# A helical minibinder against synaptotagmin-17

The binder covered a patch of synaptotagmin-17 where several β-strands meet their neighbouring loops. This surface mixes hydrophobic side chains with charged ones, many of them lysines and arginines.

Target sequence: MSGTWFKIFKLGELLLSLNYLPSAGRLNVDVIRAKQLLQTDVSQGSDPFVKIQLVHGLKLVKTKKTSFLRGTIDPFYNESFSFKVPQEELENASLVFTVFGHNMKSSNDFIGRIVIGQYSSGPSESNHWRRMLNTHRTAVEQWHSLRSRAECDRVSPASLEVT

The starting binder had 69 residues and three helices: RRWRFRRLNEEEQNDVRIELILARLDALENGEPSEAFFARMKARYGFSREEAEEAYRDFLRALEEDEAQ

This is the structural model for those sequences.
């Protein structure tokens, strides 16, 4: 029964809003909520938070994070973050979103990750970035499926054109 | 830099750069890169653990040199 049955585990979903203000050179990110987060501490509830890291080219530029919310796998954050990204730097910008379970005694527990921008963890993430760039002064909101560390880095920035 | 990335095509070099970014993010959180980094470097590019560690250290060194300019 066990052992050979391969089970697809969902790590959770993350609802994000992206808005770029070209005149201000500001990339605005709302971390709205997550749902169905994989519970990493079966004896205690999950205390999830989201770390948001801006990368330009290969360099980590800025780190921001939500509060952690106690005892939930469906956290509602509704927290807003603004990053200085001049328009000429936008083509080399990426946002890395990592959901952790907060841990008072040890390192935080990794739950899932997505990458959106020059590097994107999947087509859905890449599409969100492109729609944000094409929708001036209006936030674009989208759900994203969290990925394991093994999954997050397979998307090329030179994305293939769809035929 | 030049010795390792020259053996890889452009797509593979870019993928290795992404791996190094994510390894650094994990190291900032946990003090070291995750085991997923080493597993992918070995599986995809044939790097031994020592070679992946060296690549990571070289990446950090290159970032520090850019900051010193």

Helix 1 lay across the patch, with helices 2 and 3 reaching its edges. Every structure and every effect on binding described here came from a computer model's assessment of the interface, and none was measured. Each variant was built on the best design so far, initially the starting binder.

## E19Q and E29M

With E19Q and E29M, the variant was predicted to bind far less well than the starting design. In helix 1, E19 had sat near the target's like-charged D153, while E29 formed a salt bridge with K51, packed against F100 and hydrogen-bonded to N108. Glutamine might have eased the repulsion, but methionine could not keep the salt bridge. The variant had no reliable placement on the target, so its new contacts were unknown.

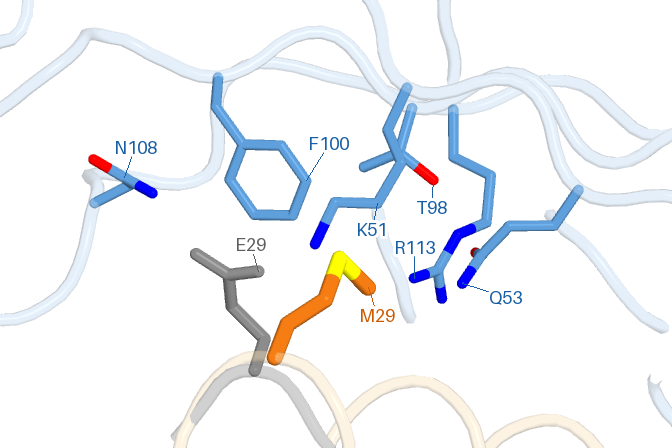
E29M overlaid on the earlier pose near K51, F100 and N108, with the old side chain gray, the new one orange and target residues blue. These views use one predicted model apiece and draw its polar contacts as dashes; only those that persist from model to model count as bonds in the text.

## D15E and E29L

The comparison put D15E with E29L far behind in predicted binding, again without a dependable pose. D15, in helix 1, had made no lasting contact and kept its charge. Suspicion therefore fell on leucine, which might suit the target's F100 but offered K51 no charge partner.

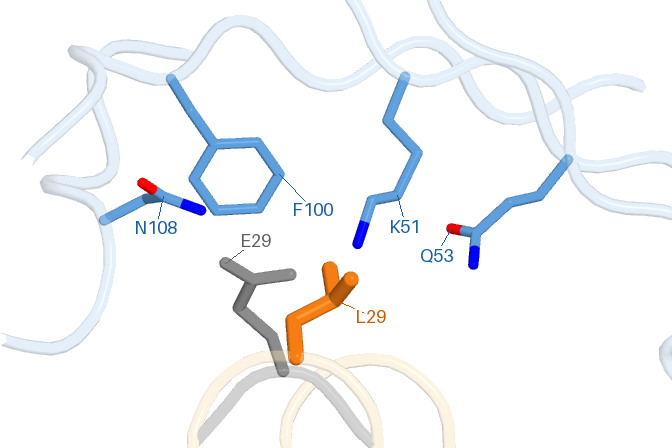
E29L overlaid on the earlier pose, beside K51, F100 and N108.

## L22S and A36V

Against the best design so far, the L22S and A36V variant was probably a much weaker binder. L22 had reached from helix 1 to the target's V96, R113 and D153, and A36 in helix 2 had rested against R149. Small, polar serine may have left a gap, or valine may have crowded R149. No trustworthy pose emerged to distinguish these possibilities.

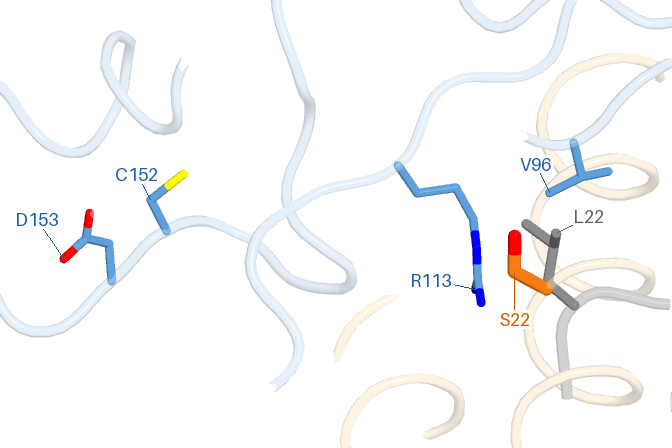
L22S with the target's V96, R113 and D153.

## I18L, E29R and E67A

With I18L, E29R and E67A, predicted binding fell steeply and the binder's position became uncertain. I18 in helix 1 had touched the target's Y119 and D153, and E67 in helix 3 had touched K59. Arginine at 29 would bring a positive charge toward K51, while alanine removed an acid beside K59, so both changes plausibly hurt.

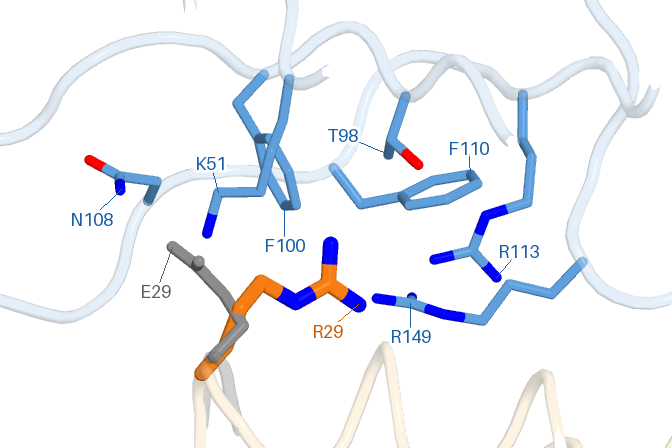
E29R overlaid on the earlier pose, near K51, F100 and R113.

## L25R, E29R and N30Q

Combining L25R, E29R and N30Q left the starting design far ahead as a predicted binder. L25 had nestled among the target's Q53, L60 and V96, and N30 had hydrogen-bonded to S107. The variant could not be placed reliably, perhaps because two arginines on helix 1 now faced a partly hydrophobic, already positive surface.

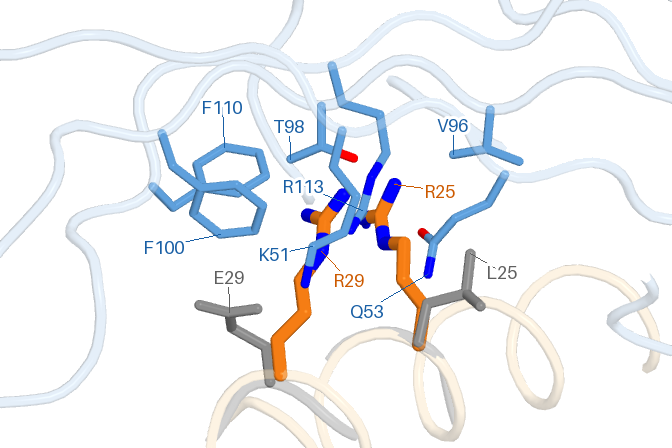
E29R and L25R overlaid on the earlier pose, near K51, Q53 and V96.

## I21F and E29R

I21F with E29R came out much worse in computed binding, with no settled pose. I21, midway along helix 1, had fitted against the target's V55 and L58. An aromatic ring might have been too bulky there, but the charge reversal at 29 prevented a separate verdict.

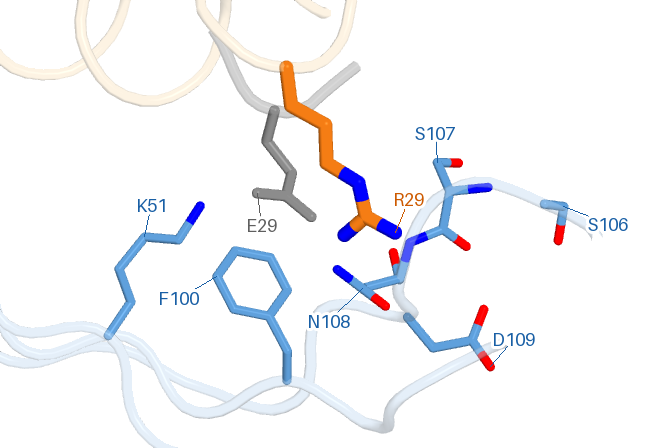
E29R overlaid on the earlier pose, beside K51, F100 and N108.

## I18V, E19N and I21R

Relative to the starting design, the I18V, E19N and I21R variant was probably a far weaker binder, and its placement was unresolved. Valine shortened the side chain facing the target's Y119, and asparagine removed the charge near D153. Arginine seemed the likeliest problem, since V55 and L58 offer nothing to balance its charge.

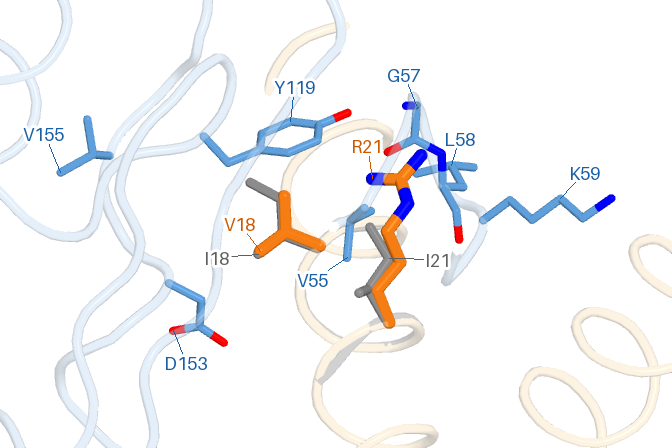
I21R and I18V overlaid on the earlier pose, near V55, L58 and Y119.

## E29I and F59V

Making E29I and F59V sharply lowered predicted binding and left no credible pose. F59 in helix 3 had leaned on the target's L58, which the shorter valine might not reach. Isoleucine, like methionine and leucine before it, could not pair with K51.

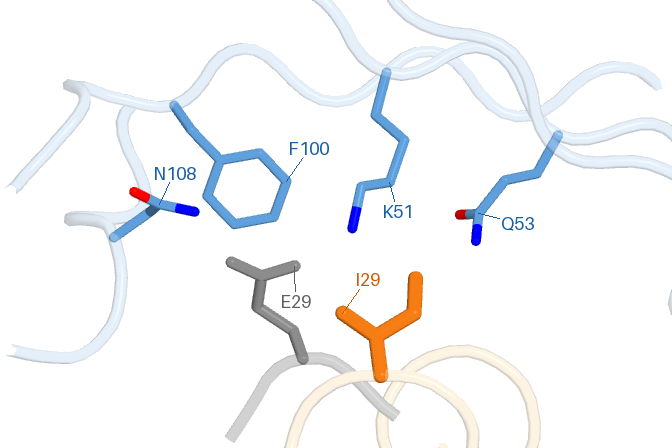
E29I overlaid on the earlier pose, beside K51 and F100.

## R24L and E29R

With R24L and E29R, the variant was expected to fall far short of the starting binder. R24 in helix 1 had no persistent target contact to lose. The lack of a stable placement therefore pointed more toward the loss of E29's salt bridge.

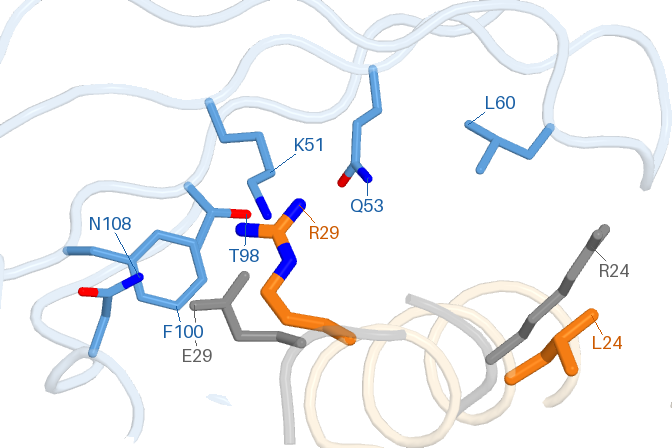
E29R and R24L overlaid on the earlier pose, near K51, Q53 and L60.

## V16E and E29R

V16E with E29R also ranked far lower in predicted binding and lacked a convincing pose. V16 in helix 1 had not engaged the target consistently. Adding an acid there did not make up for removing one at 29, suggesting that the charge needed to sit beside K51.

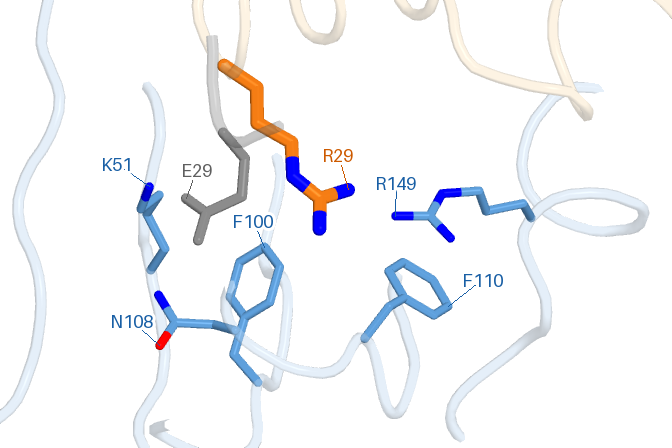
E29R overlaid on the earlier pose, near K51, F100 and R149.

## N14R and R40Y

Compared with the starting design, the N14R and R40Y variant was probably the stronger binder. In helix 1, position 14 exchanged contact with the target's P157 for a glancing touch on Y119. In helix 2, R40 had hydrogen-bonded to the R149 backbone, touched A150 and formed a salt bridge with D153, whereas tyrosine held no steady contact.

The binder also shifted, taking E19 away from D153. Relief of that repulsion may have helped, though the contacts did not clearly explain the gain. Both replacements were carried forward.

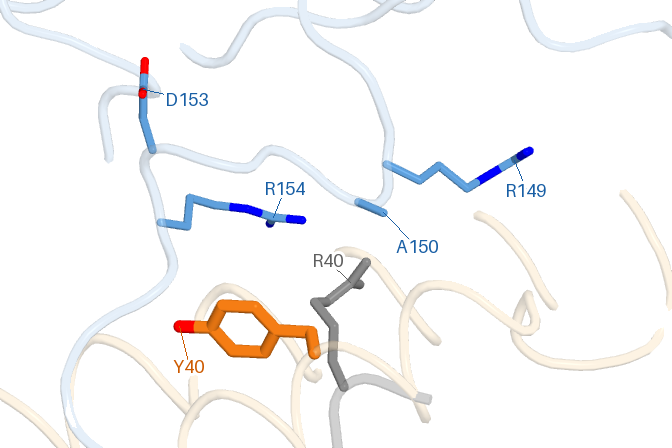
R40Y with the target's R149, A150 and D153.

## R17P, N30R and D66E

After R17P, N30R and D66E, modelled binding dropped greatly and no reliable pose remained. R17 had lain against the target's L58, while N30 only brushed S107 and R149, and D66 in helix 3 grazed K59. Proline lacks the backbone NH needed for helical hydrogen bonding and may have distorted helix 1. Arginine at 30 could also have repelled R149.

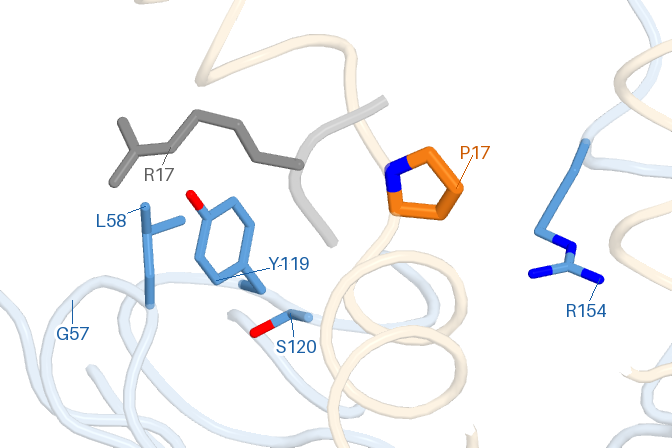
R17P overlaid on the earlier pose, near L58 and Y119.

## S34H and E67D

With S34H and E67D, the variant was predicted to outperform the best design so far. In the loop after helix 1, serine had scarcely reached the target's R149, but histidine packed against it and formed a hydrogen bond. At 67, the shorter acid turned a simple contact with K59 into a salt bridge. Either could account for the gain, and both were kept.

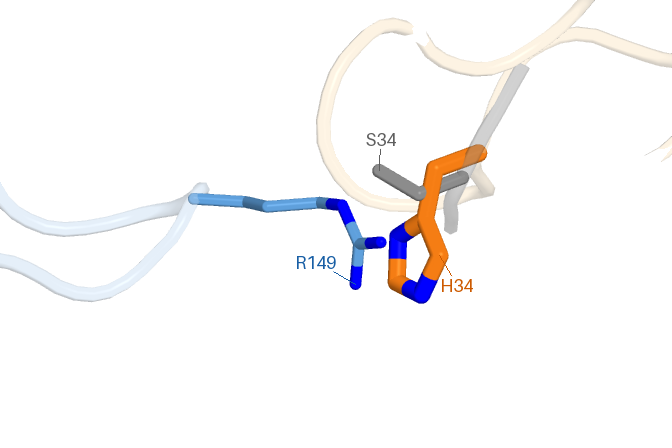
S34H beside the target's R149.

## I21V, Y40M and F59Y

The comparison favored I21V, Y40M and F59Y in predicted binding. V21 still met the target's V55 and L58 but lost Y119, and M40, like Y40, made no steady contact. Y59 exchanged packing on L58 for a hydrogen bond to its backbone, an option that tyrosine's hydroxyl provides.

Elsewhere, the binder's R17, I18 and L63 lost contacts with Y119, V115 and L58, respectively. The new hydrogen bond may have outweighed these losses. All three replacements were carried forward.

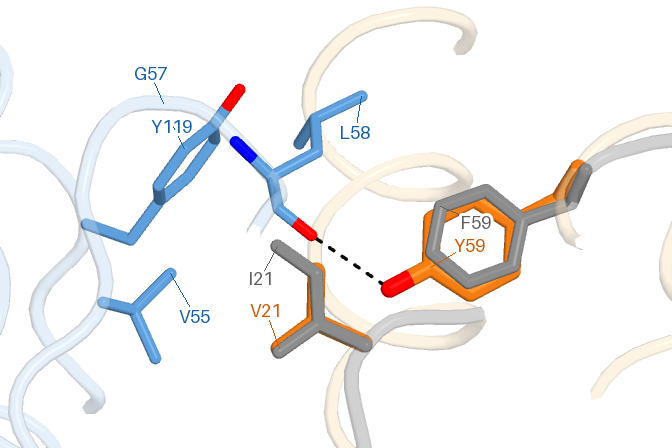
I21V and F59Y with the target's V55, L58 and Y119.

## E29D, R44Y and G46L

Against the best design so far, the E29D, R44Y and G46L variant was probably much weaker at binding, and its pose was undetermined. Aspartate kept the charge but may have been too short for the target's K51 and F100. R44 in helix 2 had only skimmed R154. G46 had no steady contact, though leucine could have strained its loop.

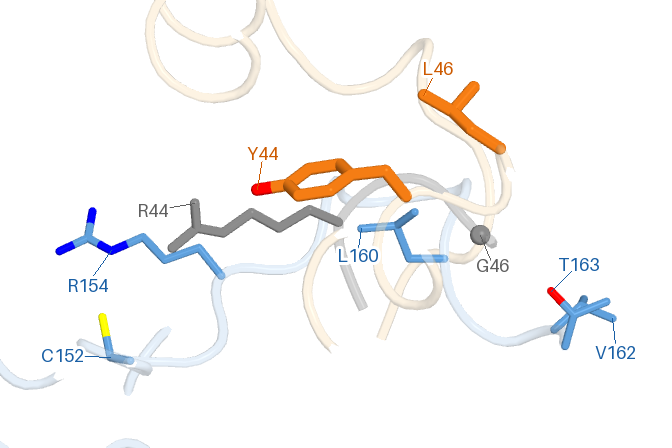
R44Y and G46L overlaid on the earlier pose, near R154 and L160.

## L25M and Y59F

Making L25M and Y59F lowered predicted binding, though less drastically than the earlier setbacks. Methionine kept the target's Q53 and V96 but lost L60, suggesting that branched leucine filled this site better. F59 returned to packing on L58 without the backbone hydrogen bond. Either loss could have mattered.

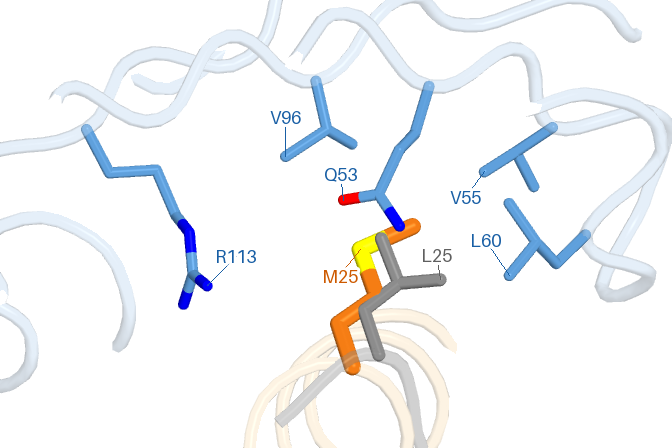
L25M among the target's Q53, L60 and V96.

## L25R and H34S

With L25R and H34S, the best design so far remained much the better predicted binder. The variant had no dependable placement even with E29 intact. Arginine probably suited the target's hydrophobic L60 and V96 poorly, while serine gave up the ring that had engaged R149.

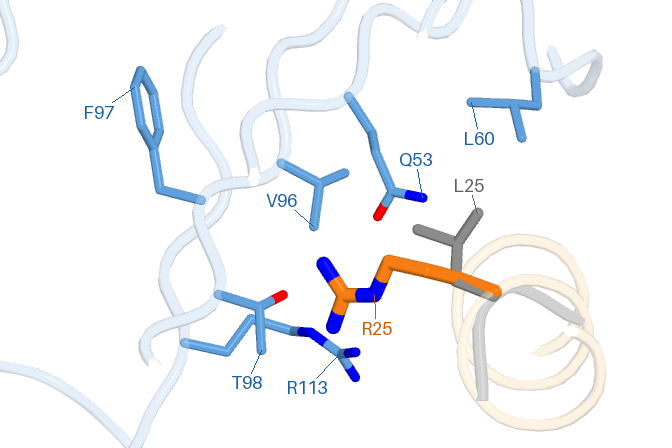
L25R overlaid on the earlier pose, near Q53, L60 and V96.

## H34D, R44Y and Y45I

H34D, R44Y and Y45I together came out far worse in computed binding, with no clear pose. Aspartate could in principle pair with the target's R149 but lacked histidine's packing surface. R44 and Y45 in helix 2 had only grazed R154 and L160, so their contacts explained little.

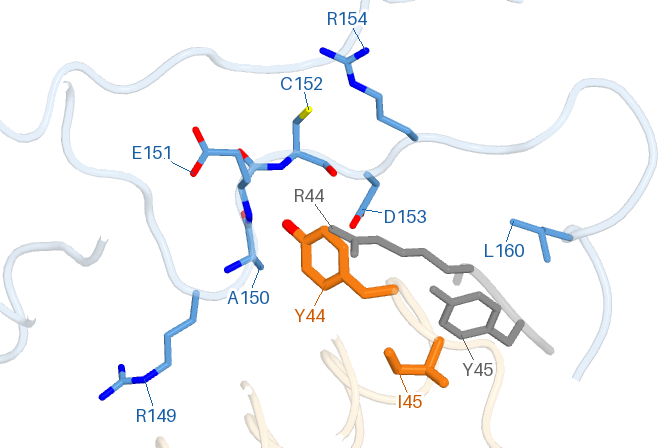
R44Y and Y45I overlaid on the earlier pose, near R154 and L160.

## What this target wants from a binder

The best design overall carried N14R, I21V, S34H, R40M, F59Y and E67D. It was predicted to bind far better than the start, with a confidently modelled interface.

Final sequence: RRWRFRRLNEEEQRDVRIELVLARLDALENGEPHEAFFAMMKARYGFSREEAEEAYRDYLRALEEDDAQ

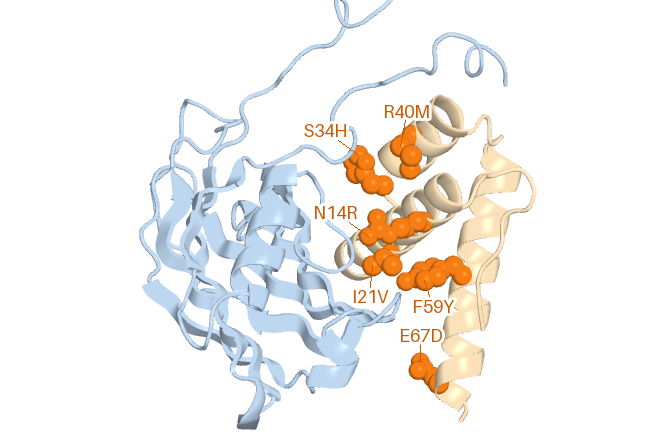
The whole final complex, with the target pale blue, the binder pale orange and side chains that differ from the start as orange spheres.

The predictions favored an aliphatic face on helix 1: I18 against the target's Y119, V21 against V55 and L58, L22 against V96, R113 and V115, and L25 against Q53, L60 and V96. Around it, acids met positive target residues, with D26 pairing with R113 and R149, E29 with K51, and D67 with K59.

At the edges, the favored design used H34 and small A36 against R149, and R17 and L63 against L58 and K59, respectively. R14 and Y59 supplied hydrogen bonds to the target's backbone at Q118 and L58. Position 40 needed no steady contact.

The predictions argued against replacing E29, since every variant that did so fared far worse, even with aspartate. They also discouraged arginine at 21 or 25, serine at 22, proline within helix 1 and giving up H34. Because replacements always came in groups, these preferences remain inferences about individual positions.